Scientist: The target is ribosomal RNA large subunit methyltransferase H from Pseudomonadota, an enzyme that methylates the ribosome's large-subunit RNA. The chain shown may be one domain of it.

Target sequence: MRIQLLTPGHKMPDWVATAFMDYNQRLPQHLALQLVPITPAGGLKNQSPEAIKFREAEAIRQHTKPGDLNISFDERGKKIDTAYLSGQLANWQMNGVDVNLIVGGAEGLHDTLIKQSQYQWSLSALTFPHQLVKVIIVEQIYRAYSLLNNHPYHRA

The binder is a nanobody of 121 residues, numbered here straight along the chain.

Starting binder sequence: EVQLVESGGGLVQPGGSLRLSCAASGRGVDEYRIGWFRQAPGKGRELVASINGDDGKTYYPDSVEGRFTISRDNAKRMVYLQMNSLRAEDTAVYYCAAVNSRNRGRFRVYWGQGTQVTVSS

Which part of the target does it sit on?

Colleague: Mostly a helical surface: A83, Y84, S86, G87, Q88, A90, N91, Q93, M94 and N95, with Y145, L148 and N149 close by. Y119 lies in a strand, and M1, K78, G96 and Q118 are in loops. These structures and outcomes are all computed, not measured, so experiments could tell a different story.

In the starting model, the binder's F107 in CDR3 covers Y84, G87, Q88, N91 and Y119. R33 in CDR1 and S50 in CDR2 work around M94 and N95, Y59 in CDR2 lies against N95 and G96, and V99 and V109 in CDR3 add small nonpolar contacts. In the framework, F37 and L47 rest on M94, and the backbone of R45 hydrogen-bonds to N149.

Scientist: The first trial takes that design as the baseline and makes A97H, in CDR3. Could you give me your verdict: a help, a hindrance, or neither for binding the target?

Colleague: A hindrance, and a large one by the prediction. A97 makes only a light contact with the target's M94. With H97 the model finds no placement it trusts, so there are no new contacts to read. Histidine is much bulkier than alanine, and a lack of room is a plausible reason. The baseline stays.

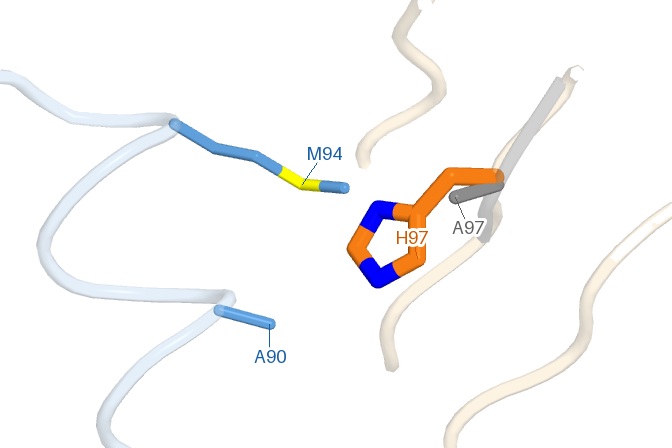
Close-up of A97H laid onto the earlier design's pose, with target residues A90 and M94; the old side chain is gray, the new one orange and the target's residues blue. The close-ups each come from a single predicted structure, whose polar contacts are dashed; the discussion ignores those that don't recur across predictions.

Scientist: The next trial pairs R33A in CDR1 with F107V in CDR3. Would that be a gain or a loss for binding to the target?

Colleague: A loss, predicted to be large. R33 hydrogen-bonds to the target's N95 and lies against M94 and N95, while F107 spans Y84 to Y119. Both substitutions shorten the side chain, and the model no longer settles on a dependable pose. Less contact surface may be the cause, but the trial can't say which change matters more. The baseline is unchanged.

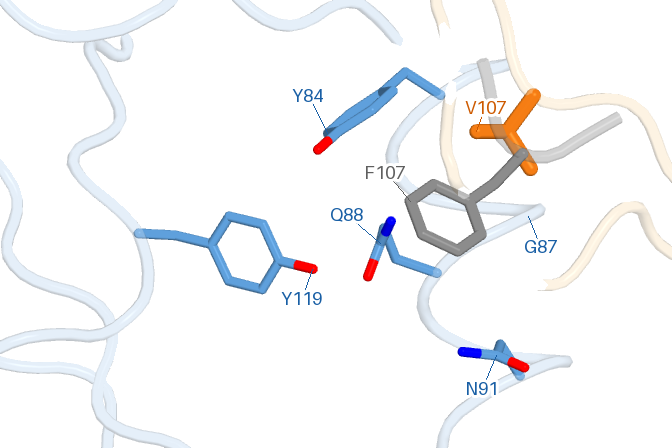
Close-up of F107V, with target residues Y84, G87, Q88, N91 and Y119.

Scientist: Now Y59G in CDR2 together with F107L in CDR3. Can this variant out-bind the baseline?

Colleague: No, it is predicted to fall far short. Y59 touches the target's N95 and G96, and F107 has its broad contact around Y84 and Q88. Both substitutions remove an aromatic ring, and no reliable pose comes back. Losing two rings at once plausibly hurts, though the blame can't be divided. The baseline holds.

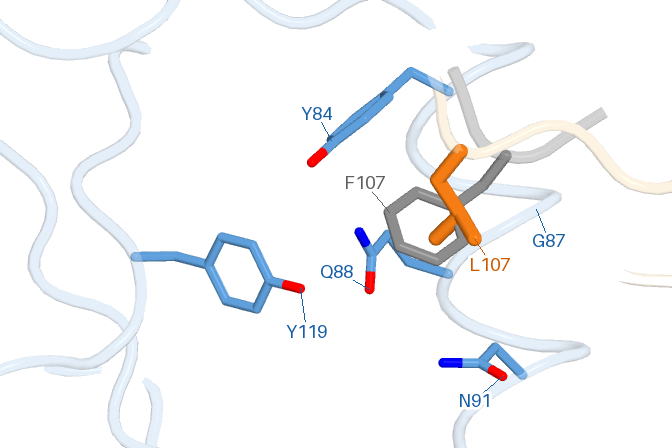
Close-up of F107L, with target residues Y84, G87, Q88, N91 and Y119.

Scientist: Then Y32F in CDR1 with G105E in CDR3. A help, a hindrance, or neither?

Colleague: A help, by a plain margin in the prediction. F32, like Y32 before it, has no steady contact with the target. G105 lightly touches the target's K78 and Y84; E105 lightly touches K78 alone, and F107 loses its contact with Y119. So the contacts don't really explain the gain. A negative charge near K78's positive one may contribute, but the two substitutions aren't separated. Both carry forward into the new baseline.

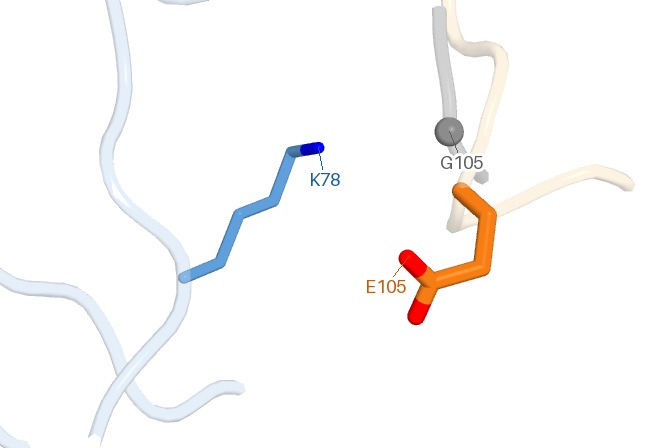
Close-up of G105E, with target residue K78.

Scientist: On that new baseline, Y59S in CDR2. A gain or a loss?

Colleague: A loss, of plain size in the prediction. Y59 lies against the target's N95 and G96, whereas S59 only grazes M94. The backbone hydrogen bond from the binder's R104 to Y84 also disappears. Serine is probably too small to replace the tyrosine's contact. The baseline keeps Y59.

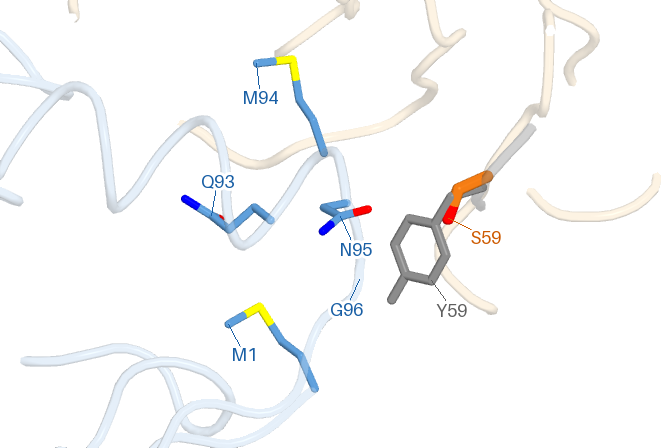
Close-up of Y59S, with target residues M1, Q93, M94, N95 and G96.

Scientist: Two CDR3 substitutions next, F107S and V109L. Can that variant out-bind the baseline?

Colleague: No, the prediction puts it far behind. In this baseline F107 covers the target's Y84, G87, Q88 and N91, and V109 sits on G87 and A90. The paired variant gives no trustworthy pose. Serine offers far less nonpolar surface than phenylalanine, which may matter, but V109L could be at fault too. Neither is kept.

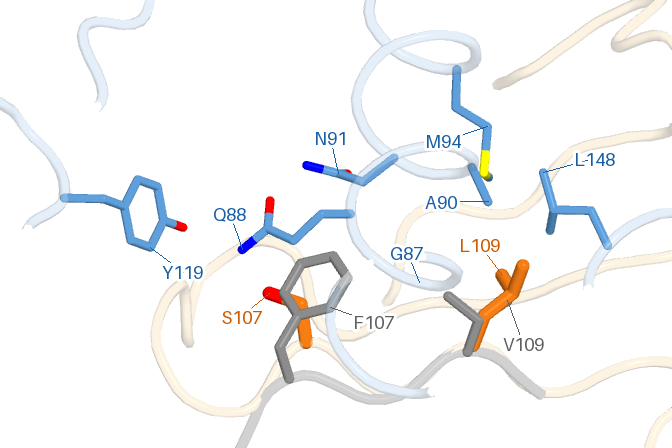
Close-up of F107S and V109L laid onto the earlier design's pose, with target residues G87, Q88, A90, N91, M94, Y119 and L148.

Scientist: S50K, in CDR2, on its own. Your verdict: a help, a hindrance, or neither?

Colleague: A hindrance, and a large one as modelled. The side chain of S50 hydrogen-bonds to the backbone of the target's M94 and also touches that residue. With K50 the model can't place the binder confidently. Lysine is long and charged, so it probably doesn't fit where a small polar group did. S50 remains in the baseline.

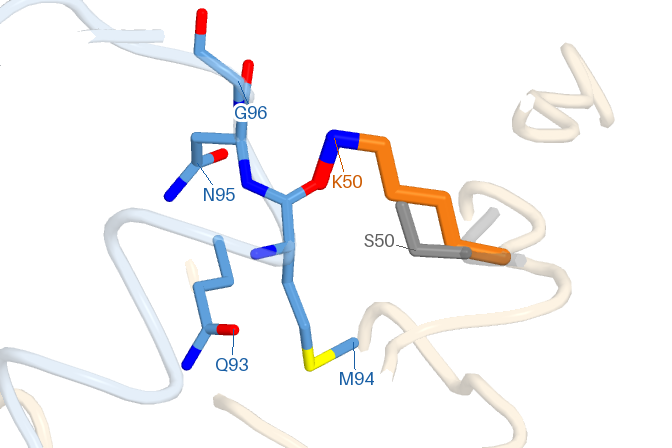
Close-up of S50K, with target residues Q93, M94, N95 and G96.

Scientist: Back to position 59 in CDR2, this time with Y59Q. Would it be a gain or a loss?

Colleague: Neither one; it is predicted to rank about level. Q59 makes only slight contact with the target's M94, N95 and G96, weaker than Y59's hold on N95 and G96, and R104's backbone hydrogen bond to Y84 is lost. Elsewhere, the binder's Q39 now meets N149, R45 meets L148 and R104 meets Q118. Those additions may offset the losses. A tie doesn't displace the baseline, so Y59 stays.

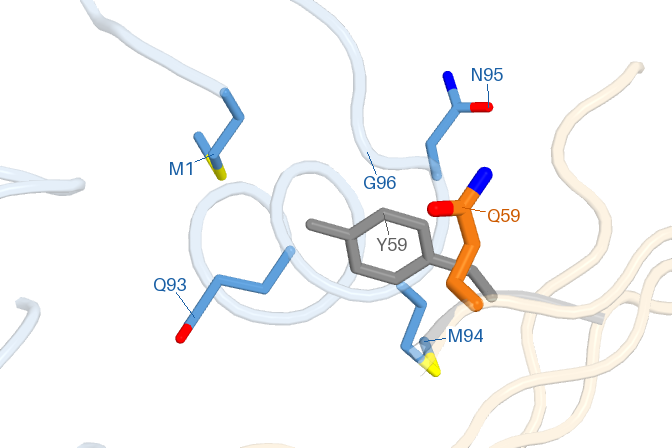
Close-up of Y59Q, with target residues M1, Q93, M94, N95 and G96.

Scientist: V109K, in CDR3. Can it out-bind the baseline?

Colleague: No, it comes out far weaker in the prediction. V109 is a compact nonpolar residue against the target's G87 and A90. K109 leaves the model without a convincing pose. A long, charged side chain is likely a poor match for those two small residues. The baseline keeps valine.

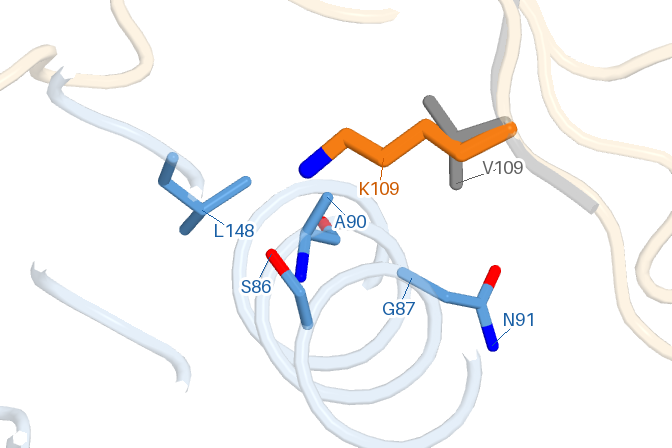
Close-up of V109K laid onto the earlier design's pose, with target residues S86, G87, A90, N91 and L148.

Scientist: F107P, with nothing else changed. A help, a hindrance, or neither?

Colleague: A hindrance, of plain size by the prediction. F107 reaches the target's Y84, G87, Q88 and N91; P107 still meets Y84 and Q88 but loses G87 and N91. Proline is smaller and has no aromatic ring, which probably accounts for the reduced contact. F107 stays in the baseline.

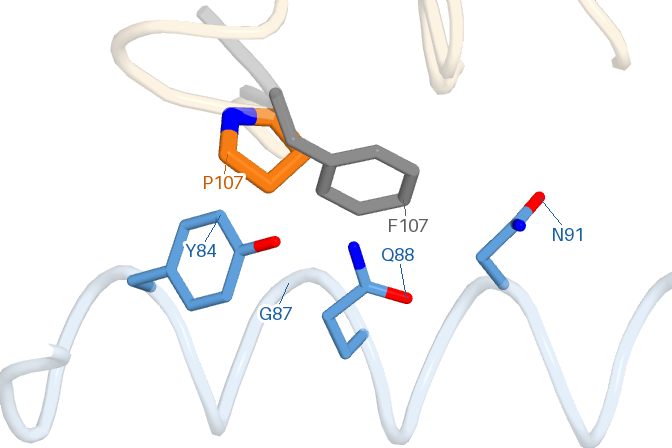
Close-up of F107P, with target residues Y84, G87, Q88 and N91.

Scientist: Now Y59H in CDR2 with F107Y in CDR3. Gain or loss?

Colleague: Neither, on the computed ranking. H59 keeps the contacts with the target's N95 and G96. Y107 keeps all four of F107's contacts and adds a hydrogen bond to Y119, while the binder's E105 forms a salt bridge with K78. Those extras bring no predicted advantage, and the contacts don't show why. What they do suggest is that aromatic side chains can stand in for one another here. The baseline is not replaced.

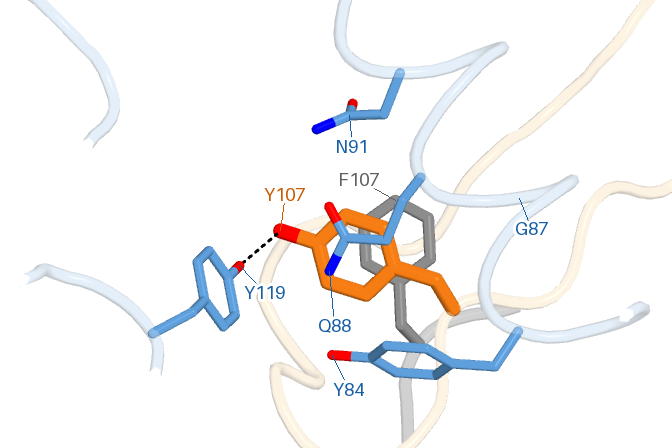
Close-up of F107Y, with target residues Y84, G87, Q88, N91 and Y119.

Scientist: V109P, again in CDR3. Can this one out-bind the baseline?

Colleague: No, it is predicted to be much weaker. This time there is a pose to read: P109 still touches the target's G87 but loses A90, both of which V109 reaches. One lost contact hardly explains so large a drop. Proline's rigidity may disturb the loop, though the contacts can't confirm that. V109 stays.

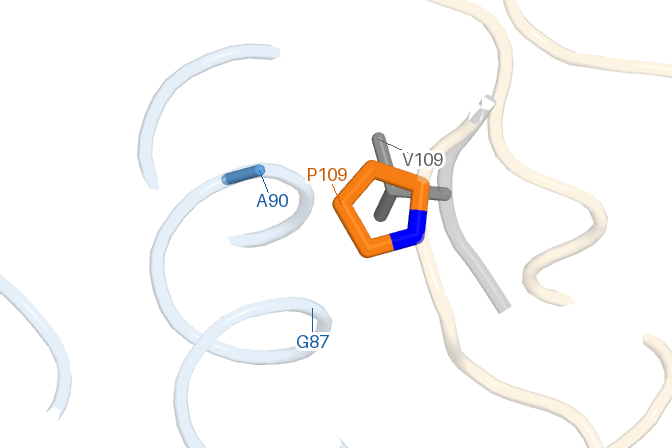
Close-up of V109P, with target residues G87 and A90.

Scientist: S50E in CDR2 combined with R104K in CDR3. What is your verdict?

Colleague: A hindrance, with a large predicted drop. S50's side chain hydrogen-bonds to the backbone of the target's M94. R104 uses its backbone to bond Y84 and its side chain to bond the backbone of Q118, and it also lies against Y119. With E50 and K104 there is no reliable pose. Glutamate is larger than serine and charged, which may be part of it, but R104K can't be judged separately. Neither carries forward.

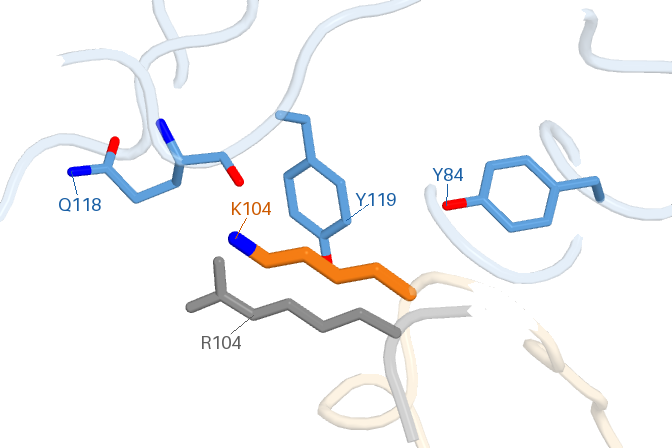
Close-up of R104K laid onto the earlier design's pose, with target residues Y84, Q118 and Y119.

Scientist: R33N, in CDR1. Would that be a gain or a loss for binding to the target?

Colleague: A gain, a plain one in the prediction. In this baseline R33 hydrogen-bonds to the target's N91 and N95 and lies against M94 and N95. N33 keeps only the hydrogen bond to N91, while the binder's E105 now forms a salt bridge with K78. Asparagine is smaller and uncharged but still polar, so it can hold that one bond; the new salt bridge may help make up for the rest. R33N joins Y32F and G105E in the baseline.

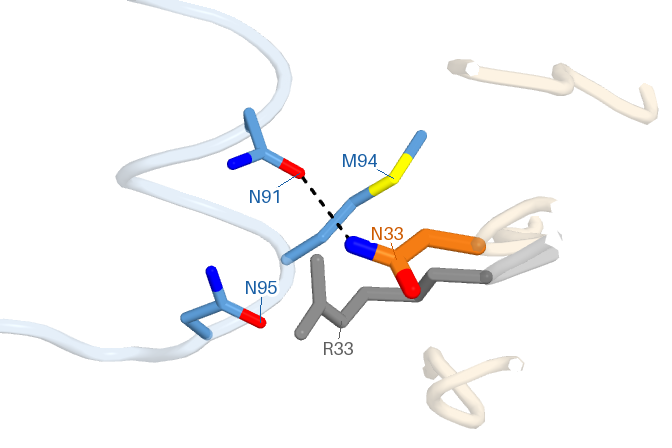
Close-up of R33N, with target residues N91, M94 and N95.

Scientist: On that baseline, S50I in CDR2 with S101Y in CDR3. Can the variant out-bind it?

Colleague: No, by the prediction it falls far short. S50 has its hydrogen bond to the backbone of the target's M94, and S101 only lightly touches N91. With I50 and Y101 no dependable pose emerges. Isoleucine can't make a side-chain hydrogen bond, a likely handicap, but the bulky Y101 may be equally to blame. The baseline stands.

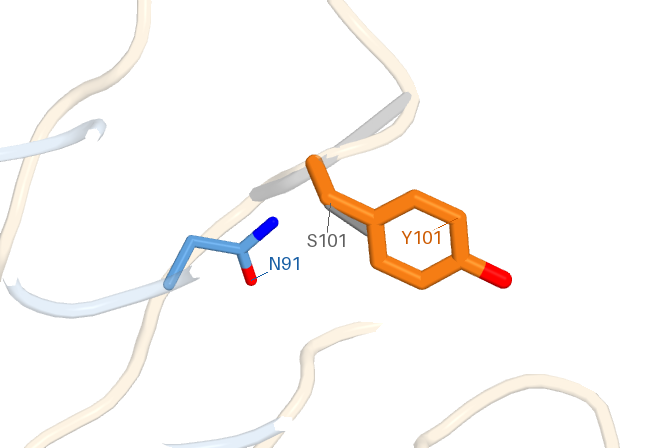
Close-up of S101Y laid onto the earlier design's pose, with target residue N91.

Scientist: So which design is the overall best?

Colleague: The one carrying Y32F, R33N and G105E, predicted to rank far above the start.

Final binder sequence: EVQLVESGGGLVQPGGSLRLSCAASGRGVDEFNIGWFRQAPGKGRELVASINGDDGKTYYPDSVEGRFTISRDNAKRMVYLQMNSLRAEDTAVYYCAAVNSRNRERFRVYWGQGTQVTVSS

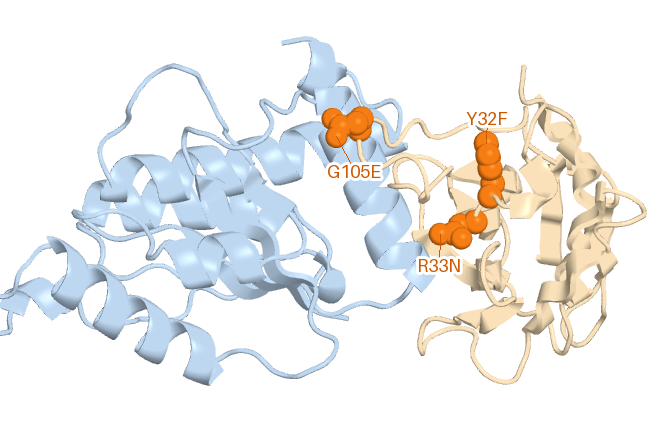
The whole final complex, with the target in pale blue, the binder in pale orange, and the side chains that differ from the start as orange spheres.

Scientist: What does this target want from a binder, then?

Colleague: The predictions favor a broad aromatic residue at 107, against the target's Y84, G87, Q88 and N91. Phenylalanine serves well, and tyrosine held level alongside Y59H. Proline alone is weaker, and valine, leucine and serine all failed in company with other changes.

At 109, keep a compact valine by G87 and A90; lysine and proline each cost a lot on their own. At 50, keep a small side chain that can hydrogen-bond to M94's backbone. Lysine alone fails there, and glutamate and isoleucine failed in pairs. At 97, stay small, since histidine is predicted to do badly.

Position 59 is more forgiving. Tyrosine or glutamine will do, and histidine did in its pair, but serine is too little. At 33, asparagine's single bond to N91 is favored over arginine's wider contacts. Glutamate at 105 suits the positive K78, though its benefit was never separated from Y32F. R104 is worth keeping for its bonds to Y84 and Q118, with the caution that its replacement was only tried beside S50E.

The broader lesson is to match size and polarity at each spot, and not simply to count contacts: R33N gives several up and is still predicted to bind better.